# Substitutions in a minibinder against a Streptomyces NTF2 family protein

The target is a nuclear transport factor 2 (NTF2) family protein from Streptomyces.

Target sequence: MSSVDETSAGRLAAAWIDALNRRDLDAALELYAHDAVITSDGIGRLVPGSGGVLRGREALRDYWKAALEQFPDTRFTCTSVYAGHEAVLIHYHNEKGLEIGEFLALRDGLVIQAHGTRRVKPEPLPSRTSQGSETENAGRDRPLRIHR

Starting binder: GIKPLLDELERKPLSSVKFAFYVLRILNNADEDDEEDIESLRRLAEILSKIPEYAEHVEKIERILRRR

Here is the predicted structure of the unmutated complex.
């Protein structure tokens, strides 16, 4: 069965959060395959030419070391852990309340891909005021308020 | 100042990640009222102007230099 069980997902999330909060990069990197691929908006913003992607443990080590030195008040608090088919999602926030979902794809118990994402609010659905056959329909238009 | 960071950036063989963070540290710590820091920013802009991926950083530095 390749679904990650609740205990294993919880242990991975705790290990990940605790290692980074202790600045124990060796412990954090042990969770990753040597050739893991890591993406995030932060990588793209902070490392010109990266395309938002780091490849391998050593690039990740350099990134974490430099980022934690540059932003020394960084602290992560886990809020939820999701488990799935060879995957774990760690939902956490930083010391400023920025909420992040860290998606981890696993192979043989090691992270082979990691995708950091930030929480955004969903776009509100437009109101519907038309009527039509009943039920259907509710078409949408972009002017903000007129229907529906 | 920022000159020691710039000297290390020029002297050391840096990975692309390390290079990027040196640039970030220089830009975040530059004192725009300090003439040595302004000269260091000119040197940085010259270095970065040869690297297309840093065009936005060069533009930011040039805006700072124009305010002088």
């Amino acid at each position: 069965m390749s679904s990650v069980d609740e205990t294993s997902a919880g242990r991975l999330a705790a290990a990940w959060i605790d290692a980074l909060n202790r600045r124990d990069l060796d412990a954090a990197l042990e969770l990753y395959a040597h050739d893991a691929v890591i993406t995030s908006d932060g990588i793209g913003r902070l490392v010109p030419g990266s395309g938002g992607v780091l490849r391998g443990r050593e690039a990740l080590r350099d990134y974490w070391k430099a980022a934690l030195e540059q932003f020394p008040d960084t602290r992560f608090t886990c809020t939820s852990v999701y488990a799935g088919h060879e995957a774990v999602l760690i939902h956490y926030h930083n010391e400023k309340g920025l909420e992040i979902g860290e998606f981890l794809a696993l192979r043989d118990g090691l992270v082979i891909q990691a995708h950091g994402t930030r929480r955004v609010k969903p776009e509100p659905l437009p109101s519907r005021t038309s009527q039509g056959s009943e039920t259907e329909n509710a078409g949408r238009d972009r002017p903000l308020r007129i229907h529906r | 100042g920022i000159k020691p960071l710039l000297d290390e950036l020029e002297r050391k063989p840096l990975s692309s990640v390390k290079f990027a963070f040196y640039v970030l540290r220089i830009l975040n710590n530059a004192d725009e009222d300090d003439e040595e820091d302004i000269e260091s920013l000119r040197r940085l802009a010259e270095i970065l102007s040869k690297i297309p991926e840093y065009a936005e950083h060069v533009e930011k530095i040039e805006r700072i230099l124009r305010r002088r």

All structures and binding effects here are computed estimates that only experiments could confirm.

## Step 1: E53L and Y54V

In a binder loop, E53 packs against target loop residues P48 and G49, and Y54 against P48. Can you tell whether E53L with Y54V improves or worsens predicted binding?

Result: Worsens it greatly, so the starting design remains the current lead. The variant has no reliable placement on the target. Valine may be too short to replace an aromatic ring against proline, though either substitution could be responsible.

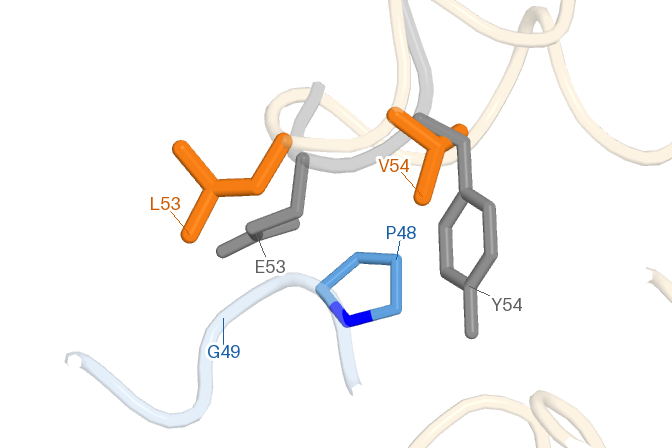
E53L and Y54V, overlaid on the earlier pose near target P48 and G49, with old side chains gray, new ones orange and target residues blue. Each close-up shows one of several predicted models, with close polar atoms joined by dashes; the text follows the consensus of the predictions, so the two can differ.

## Step 2: S16R

S16, in the binder's second helix, only grazes target V47. Does S16R strengthen or weaken the modelled complex?

Result: Strengthens it, and S16R enters the current lead. Arginine packs against target V47 and G49 and hydrogen-bonds to the backbone of P48 and G49. Its length probably lets it reach loop atoms that serine cannot.

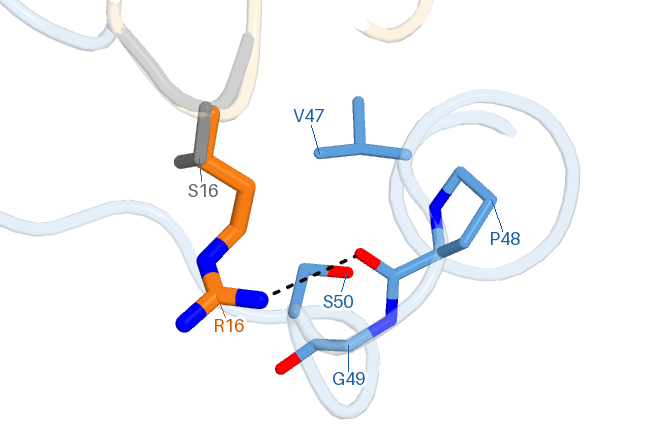
S16R beside target V47, P48, G49 and S50.

## Step 3: Y54F and E56Q

Binder Y54 rests on target P48, while E56, in the fourth helix, has no lasting target contact. Do Y54F and E56Q weaken or strengthen predicted binding?

Result: They weaken it and are dropped. F54 still meets P48 and Q56 stays off the target, so the contacts do not explain the loss.

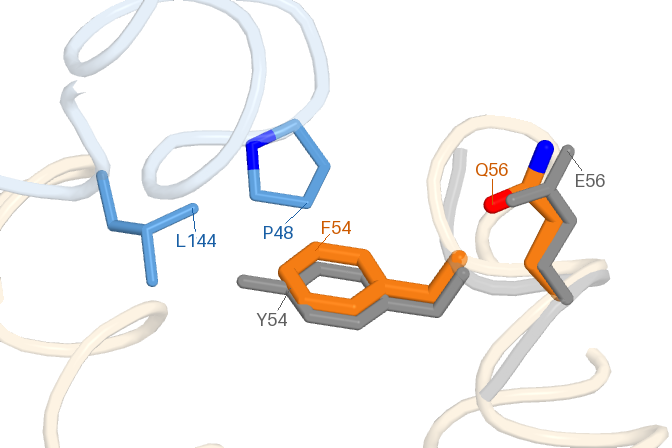
Y54F and E56Q with target P48 and L144.

## Step 4: R16E and K18I

Binder R16 holds the target loop at V47, P48 and G49. K18, on the same helix, packs against target D62, its salt-bridge partner in the starting design. Can you tell whether R16E with K18I improves or worsens predicted binding?

Result: Neither; it looks neutral, and the current lead stands. E16 keeps only the V47 contact, I18 packs against D62, and binder H57 now leans on target P48. Losses and gains may cancel.

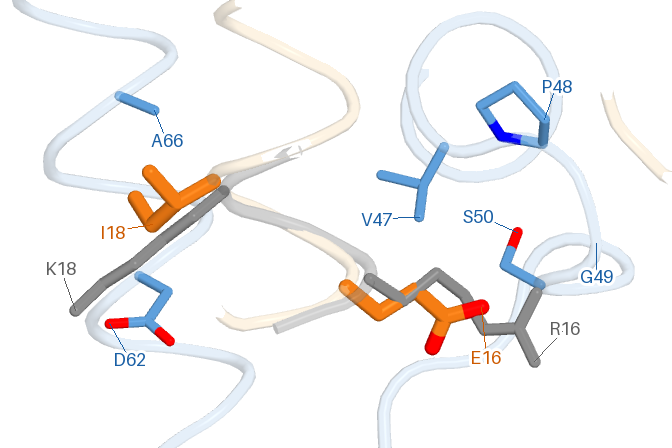
R16E and K18I near target V47 to S50, D62 and A66.

## Step 5: P4K and K18I

P4, in the binder's first helix, makes no regular target contact, and K18 lies against target D62. Do P4K and K18I strengthen or weaken the modelled complex?

Result: They strengthen it, and both join the current lead. I18 keeps the D62 contact, K4 stays clear, and binder R16 loses its hydrogen bond to target P48. Isoleucine may pack more firmly, or removing proline may steady the helix; the pair cannot separate these possibilities.

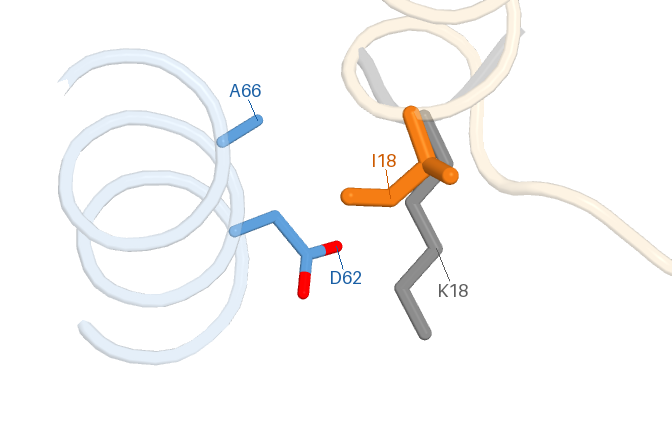
K18I beside target D62 and A66.

## Step 6: V17F and Y54M

Binder V17 nestles between target loop residue V47 and helix residues D62 and Y63, while Y54 covers target P48. Do V17F and Y54M weaken or strengthen predicted binding?

Result: They weaken it sharply and are discarded. No dependable binding pose emerges. Phenylalanine may overfill the space around valine, and methionine offers P48 no flat ring.

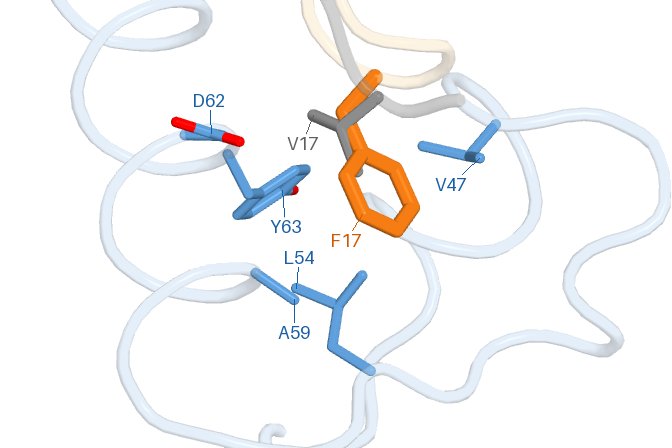
V17F among target V47, L54, A59, D62 and Y63.

## Step 7: F21N and L24K

On the binder's second helix, F21 contacts target L46, Y63, A66, A67 and Q70, and L24 contacts Q70. Can you tell whether F21N with L24K improves or worsens predicted binding?

Result: Worsens it greatly, and neither is kept. The binder's position becomes uncertain. Polar side chains probably cannot replace the hydrophobic packing on this largely nonpolar patch.

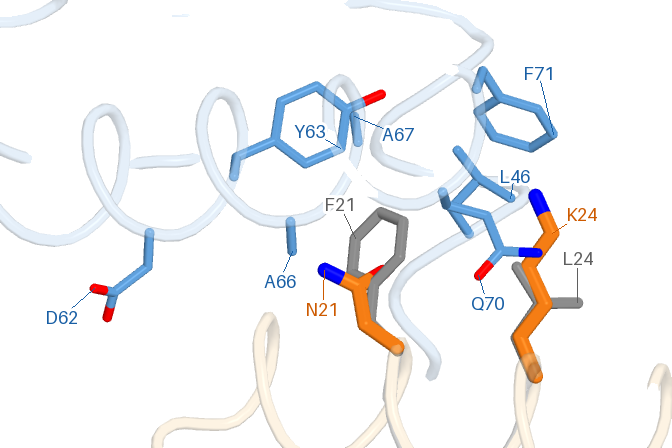
F21N and L24K, overlaid on the earlier pose near target L46, Y63, A66, A67 and Q70.

## Step 8: A20D and E53Q

Binder A20, in the second helix, sits against target V47, and E53 against target P48 and G49. Do A20D and E53Q strengthen or weaken the modelled complex?

Result: They weaken it severely, so the current lead stays. The variant finds no convincing pose. Burying a charge against valine is the likelier problem, although E53Q may contribute.

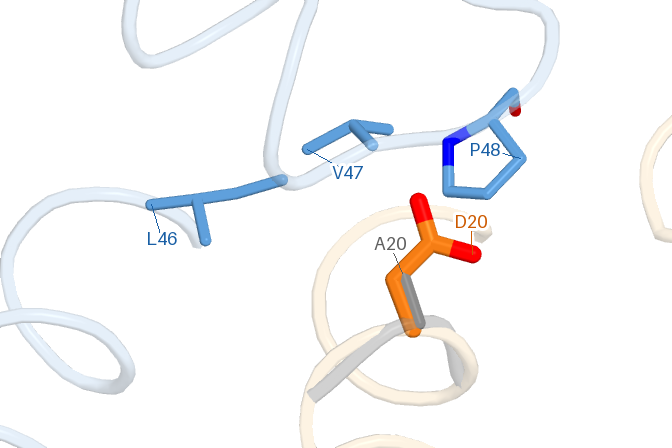
A20D, overlaid on the earlier pose near target L46, V47 and P48.

## Step 9: A20D and F21R

Binder A20 touches target V47, and its neighbor F21 spans target L46, Y63, A66, A67 and Q70. Do A20D and F21R weaken or strengthen predicted binding?

Result: They weaken it drastically and are set aside. Again the pose is unreliable. Both charges would face nonpolar surface, which probably offers little return for the water they must shed.

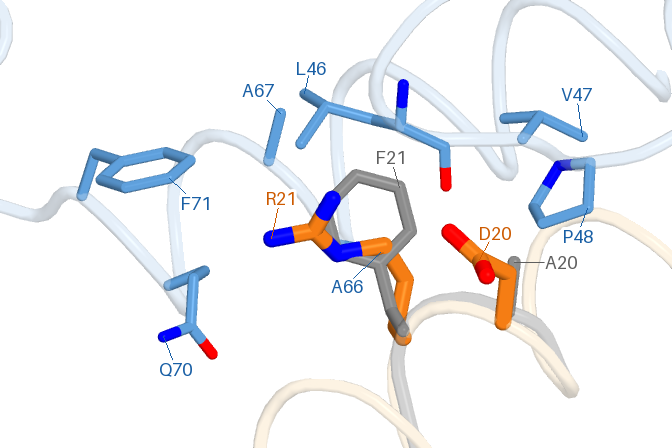
F21R and A20D, overlaid on the earlier pose near target L46, V47, A66, A67 and Q70.

## Step 10: R16N and H57M

Binder R16 packs on target V47 and hydrogen-bonds to the G49 backbone. H57, in the fourth helix, brushes target P48. Can you tell whether R16N with H57M improves or worsens predicted binding?

Result: Worsens it, and both are dropped. N16 only skims V47 and lacks the hydrogen bond, while M57 has no persistent contact. Asparagine seems too short, though H57M may share the cost.

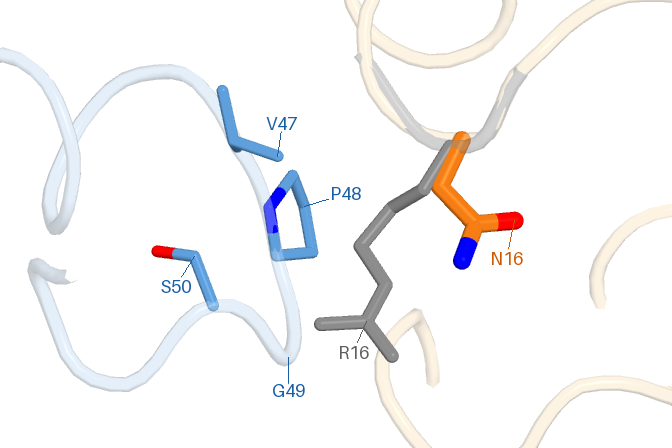
R16N beside target V47, P48, G49 and S50.

## Step 11: R16Q and V17L

Binder R16 engages target V47 and the G49 backbone, and V17 fits against target V47, D62 and Y63. Do R16Q and V17L strengthen or weaken the modelled complex?

Result: They weaken it greatly, leaving the current lead in place. Q16 keeps the hydrogen bond and packs on V47 and G49, and L17 retains valine's partners. However, binder S15 loses its hydrogen bond to target D62, binder F21 leaves target Q70, and binder L24 reaches target F71. The larger leucine may be shifting the helix.

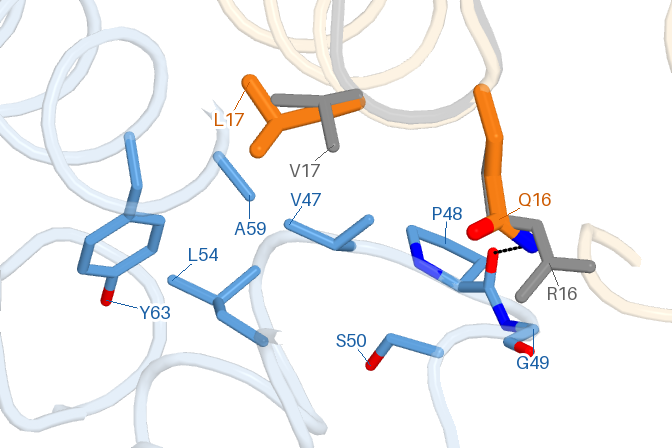
V17L and R16Q near target V47, G49, A59 and Y63, with the old binder overlaid on the new pose.

## Step 12: K60V

K60, in the binder's fourth helix, has no sustained target contact. Does K60V weaken or strengthen predicted binding?

Result: Neither; it holds steady, and K60 stays. Valine also makes no lasting contact, which probably explains the indifference.

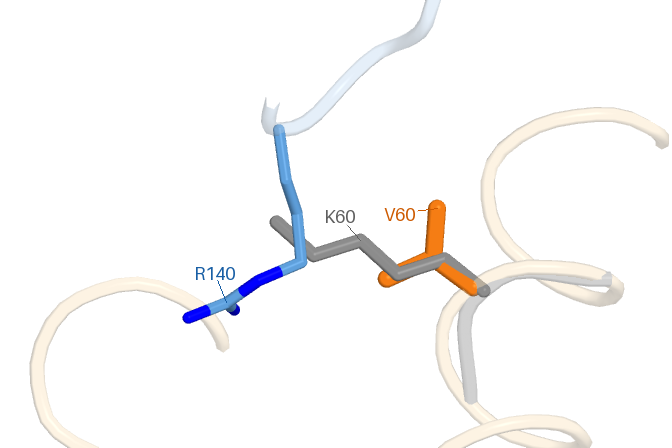
K60V near target R140, with the old binder overlaid on the new pose.

## Step 13: L6V and Y54F

L6, in the binder's first helix, lies off the interface, while Y54 packs against target P48. Can you tell whether L6V with Y54F improves or worsens predicted binding?

Result: Worsens it, so neither is adopted. The contacts are unchanged and offer no explanation. Both pairs containing Y54F fare worse, hinting that the tyrosine hydroxyl matters, though neither isolates it.

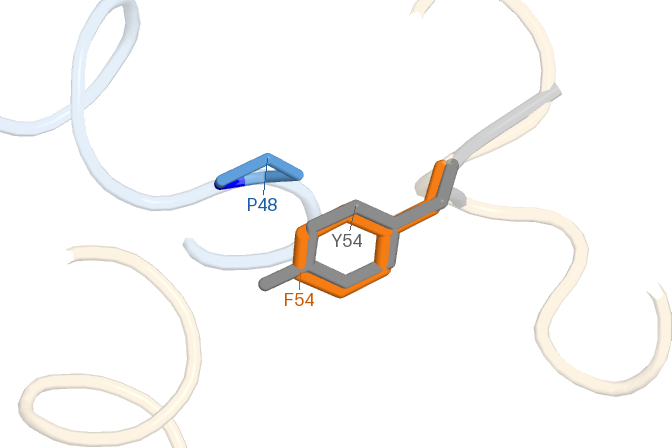
Y54F beside target P48.

## Step 14: N28Q and E53R

N28, in the binder's second helix, just reaches target Q70, and E53 lies along target P48 and G49. Do N28Q and E53R strengthen or weaken the modelled complex?

Result: They weaken it and are left out. Q28 gains a hydrogen bond to Q70 and R53 keeps the loop contacts, but binder R16 stops packing on target V47. Two arginines at the same loop may repel each other.

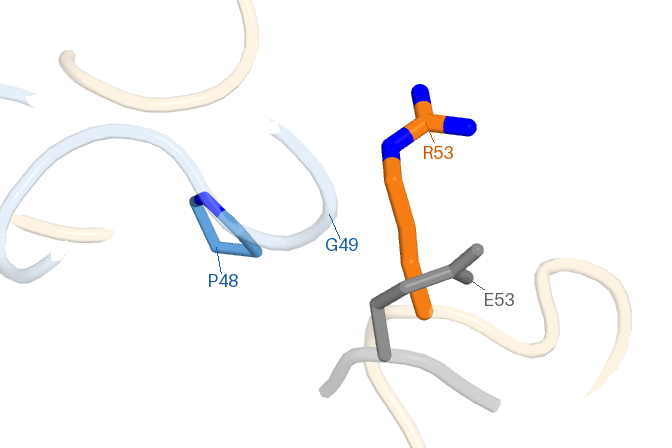
E53R beside target P48 and G49.

## Step 15: A30Y

A30, in a binder loop, makes no regular target contact. Does A30Y weaken or strengthen predicted binding?

Result: Neither; it stays about level, and A30 remains. The tyrosine is apparently too distant for its ring to find a partner.

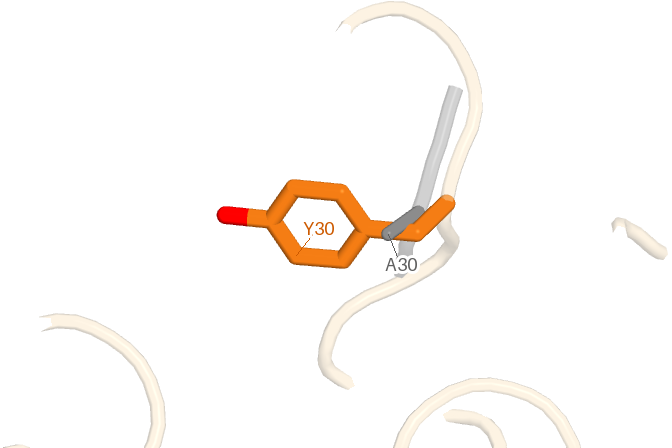
A30Y, with no target residue close enough to draw.

## Step 16: R16M and Y54M

Binder R16 contacts target V47 and the G49 backbone, while Y54 rests against target P48. Can you tell whether R16M with Y54M improves or worsens predicted binding?

Result: Worsens it greatly, and both are dropped. The methionines still touch V47 and P48 respectively, but the G49 hydrogen bond disappears. Losing both a polar tip and an aromatic ring plausibly loosens the hold on this loop.

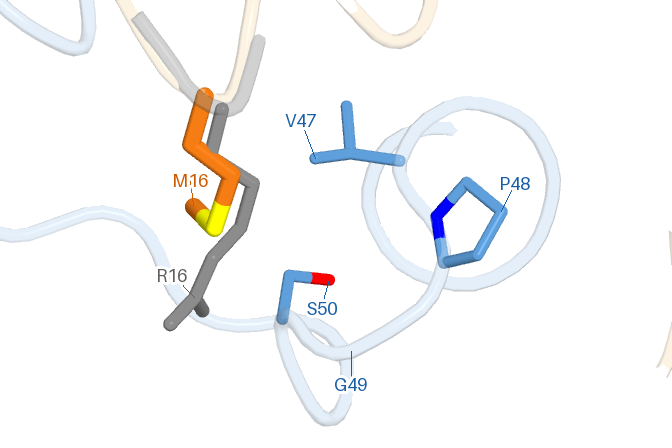
R16M beside target V47, P48, G49 and S50.

## Step 17: N29D

N29, at the end of the binder's second helix, has no persistent target contact. Does N29D strengthen or weaken the modelled complex?

Result: Does neither, and the current lead is unchanged. D29 also stays off the target. Binder R16 regains its hydrogen bond to the target P48 backbone, without evident benefit.

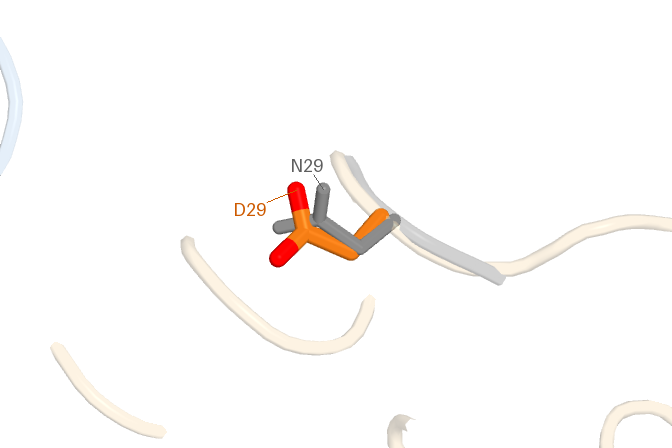
N29D, with no target residue near enough to show.

## Step 18: R16Q and L24I

Binder R16 meets target V47 and the G49 backbone, and L24 packs against target Q70. Do R16Q and L24I weaken or strengthen predicted binding?

Result: They strengthen it, and both enter the current lead. Q16 preserves arginine's contacts, while I24 adds target L46 to Q70. That extra hydrophobic packing may help, though the credit cannot be divided. R16Q's presence here points to V17L as the likelier trouble in step 11.

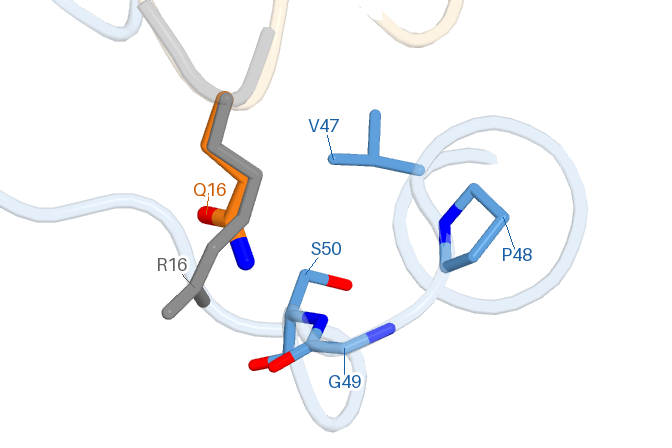
R16Q near target V47 to S50, with the old binder overlaid on the new pose.

## Step 19: I24A and L27M

Binder I24 packs against target L46 and Q70, while L27, further along the helix, has no lasting target contact. Can you tell whether I24A with L27M improves or worsens predicted binding?

Result: Worsens it, so both are discarded. Neither new residue holds a target contact. Alanine is probably too small to reach L46 and Q70, though an effect of L27M cannot be excluded.

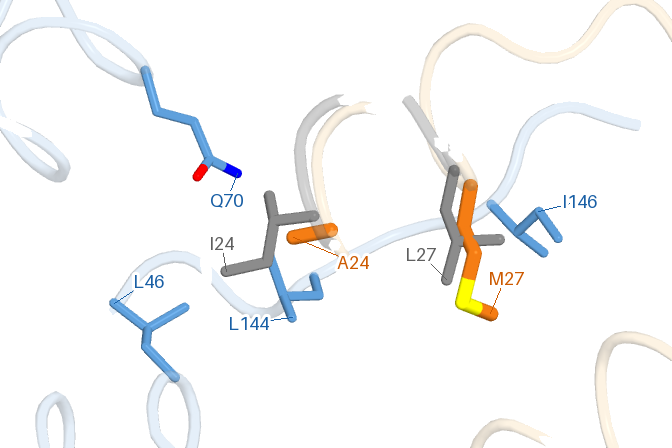
I24A and L27M with target L46, Q70, L144 and I146.

## The resulting design

The best design comes from step 18 and carries P4K, S16Q (by way of arginine), K18I and L24I. It is predicted to bind far better than the start, with a confidently modelled interface.

Final binder: GIKKLLDELERKPLSQVIFAFYVIRILNNADEDDEEDIESLRRLAEILSKIPEYAEHVEKIERILRRR

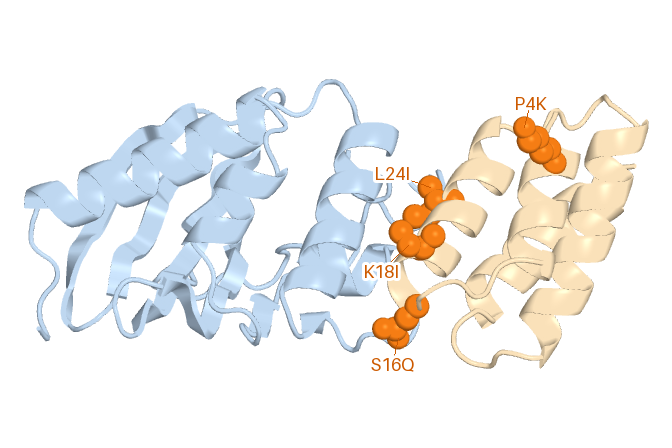
The final complex, with the target pale blue, the binder pale orange and substituted side chains as orange spheres.

## What this target wants from a binder

The predictions favor a binder helix with a hydrophobic face laid between the target's V47 to G49 loop and its helix running through D62 to Q70. On the binder, that means compact V17 and A20 against target V47, aromatic F21 across target L46, Y63, A66, A67 and Q70, and I24 reaching target L46 and Q70. Target D62 takes a hydrogen bond from binder S15 and packing from I18, with no apparent need for a salt bridge.

At the target loop, the predictions favor a long polar side chain at binder position 16, glutamine or arginine, that can hydrogen-bond to the G49 backbone. They also favor keeping binder E53 and Y54 against target P48.

Designs fare worse with larger residues at binder position 17, charged or polar ones at 20 and 21, lysine or alanine at 24, or replacements at 53 and 54. These warnings all come from paired substitutions, so individual blame is uncertain. The substitutions tried away from the interface at 29, 30 and 60 make little predicted difference.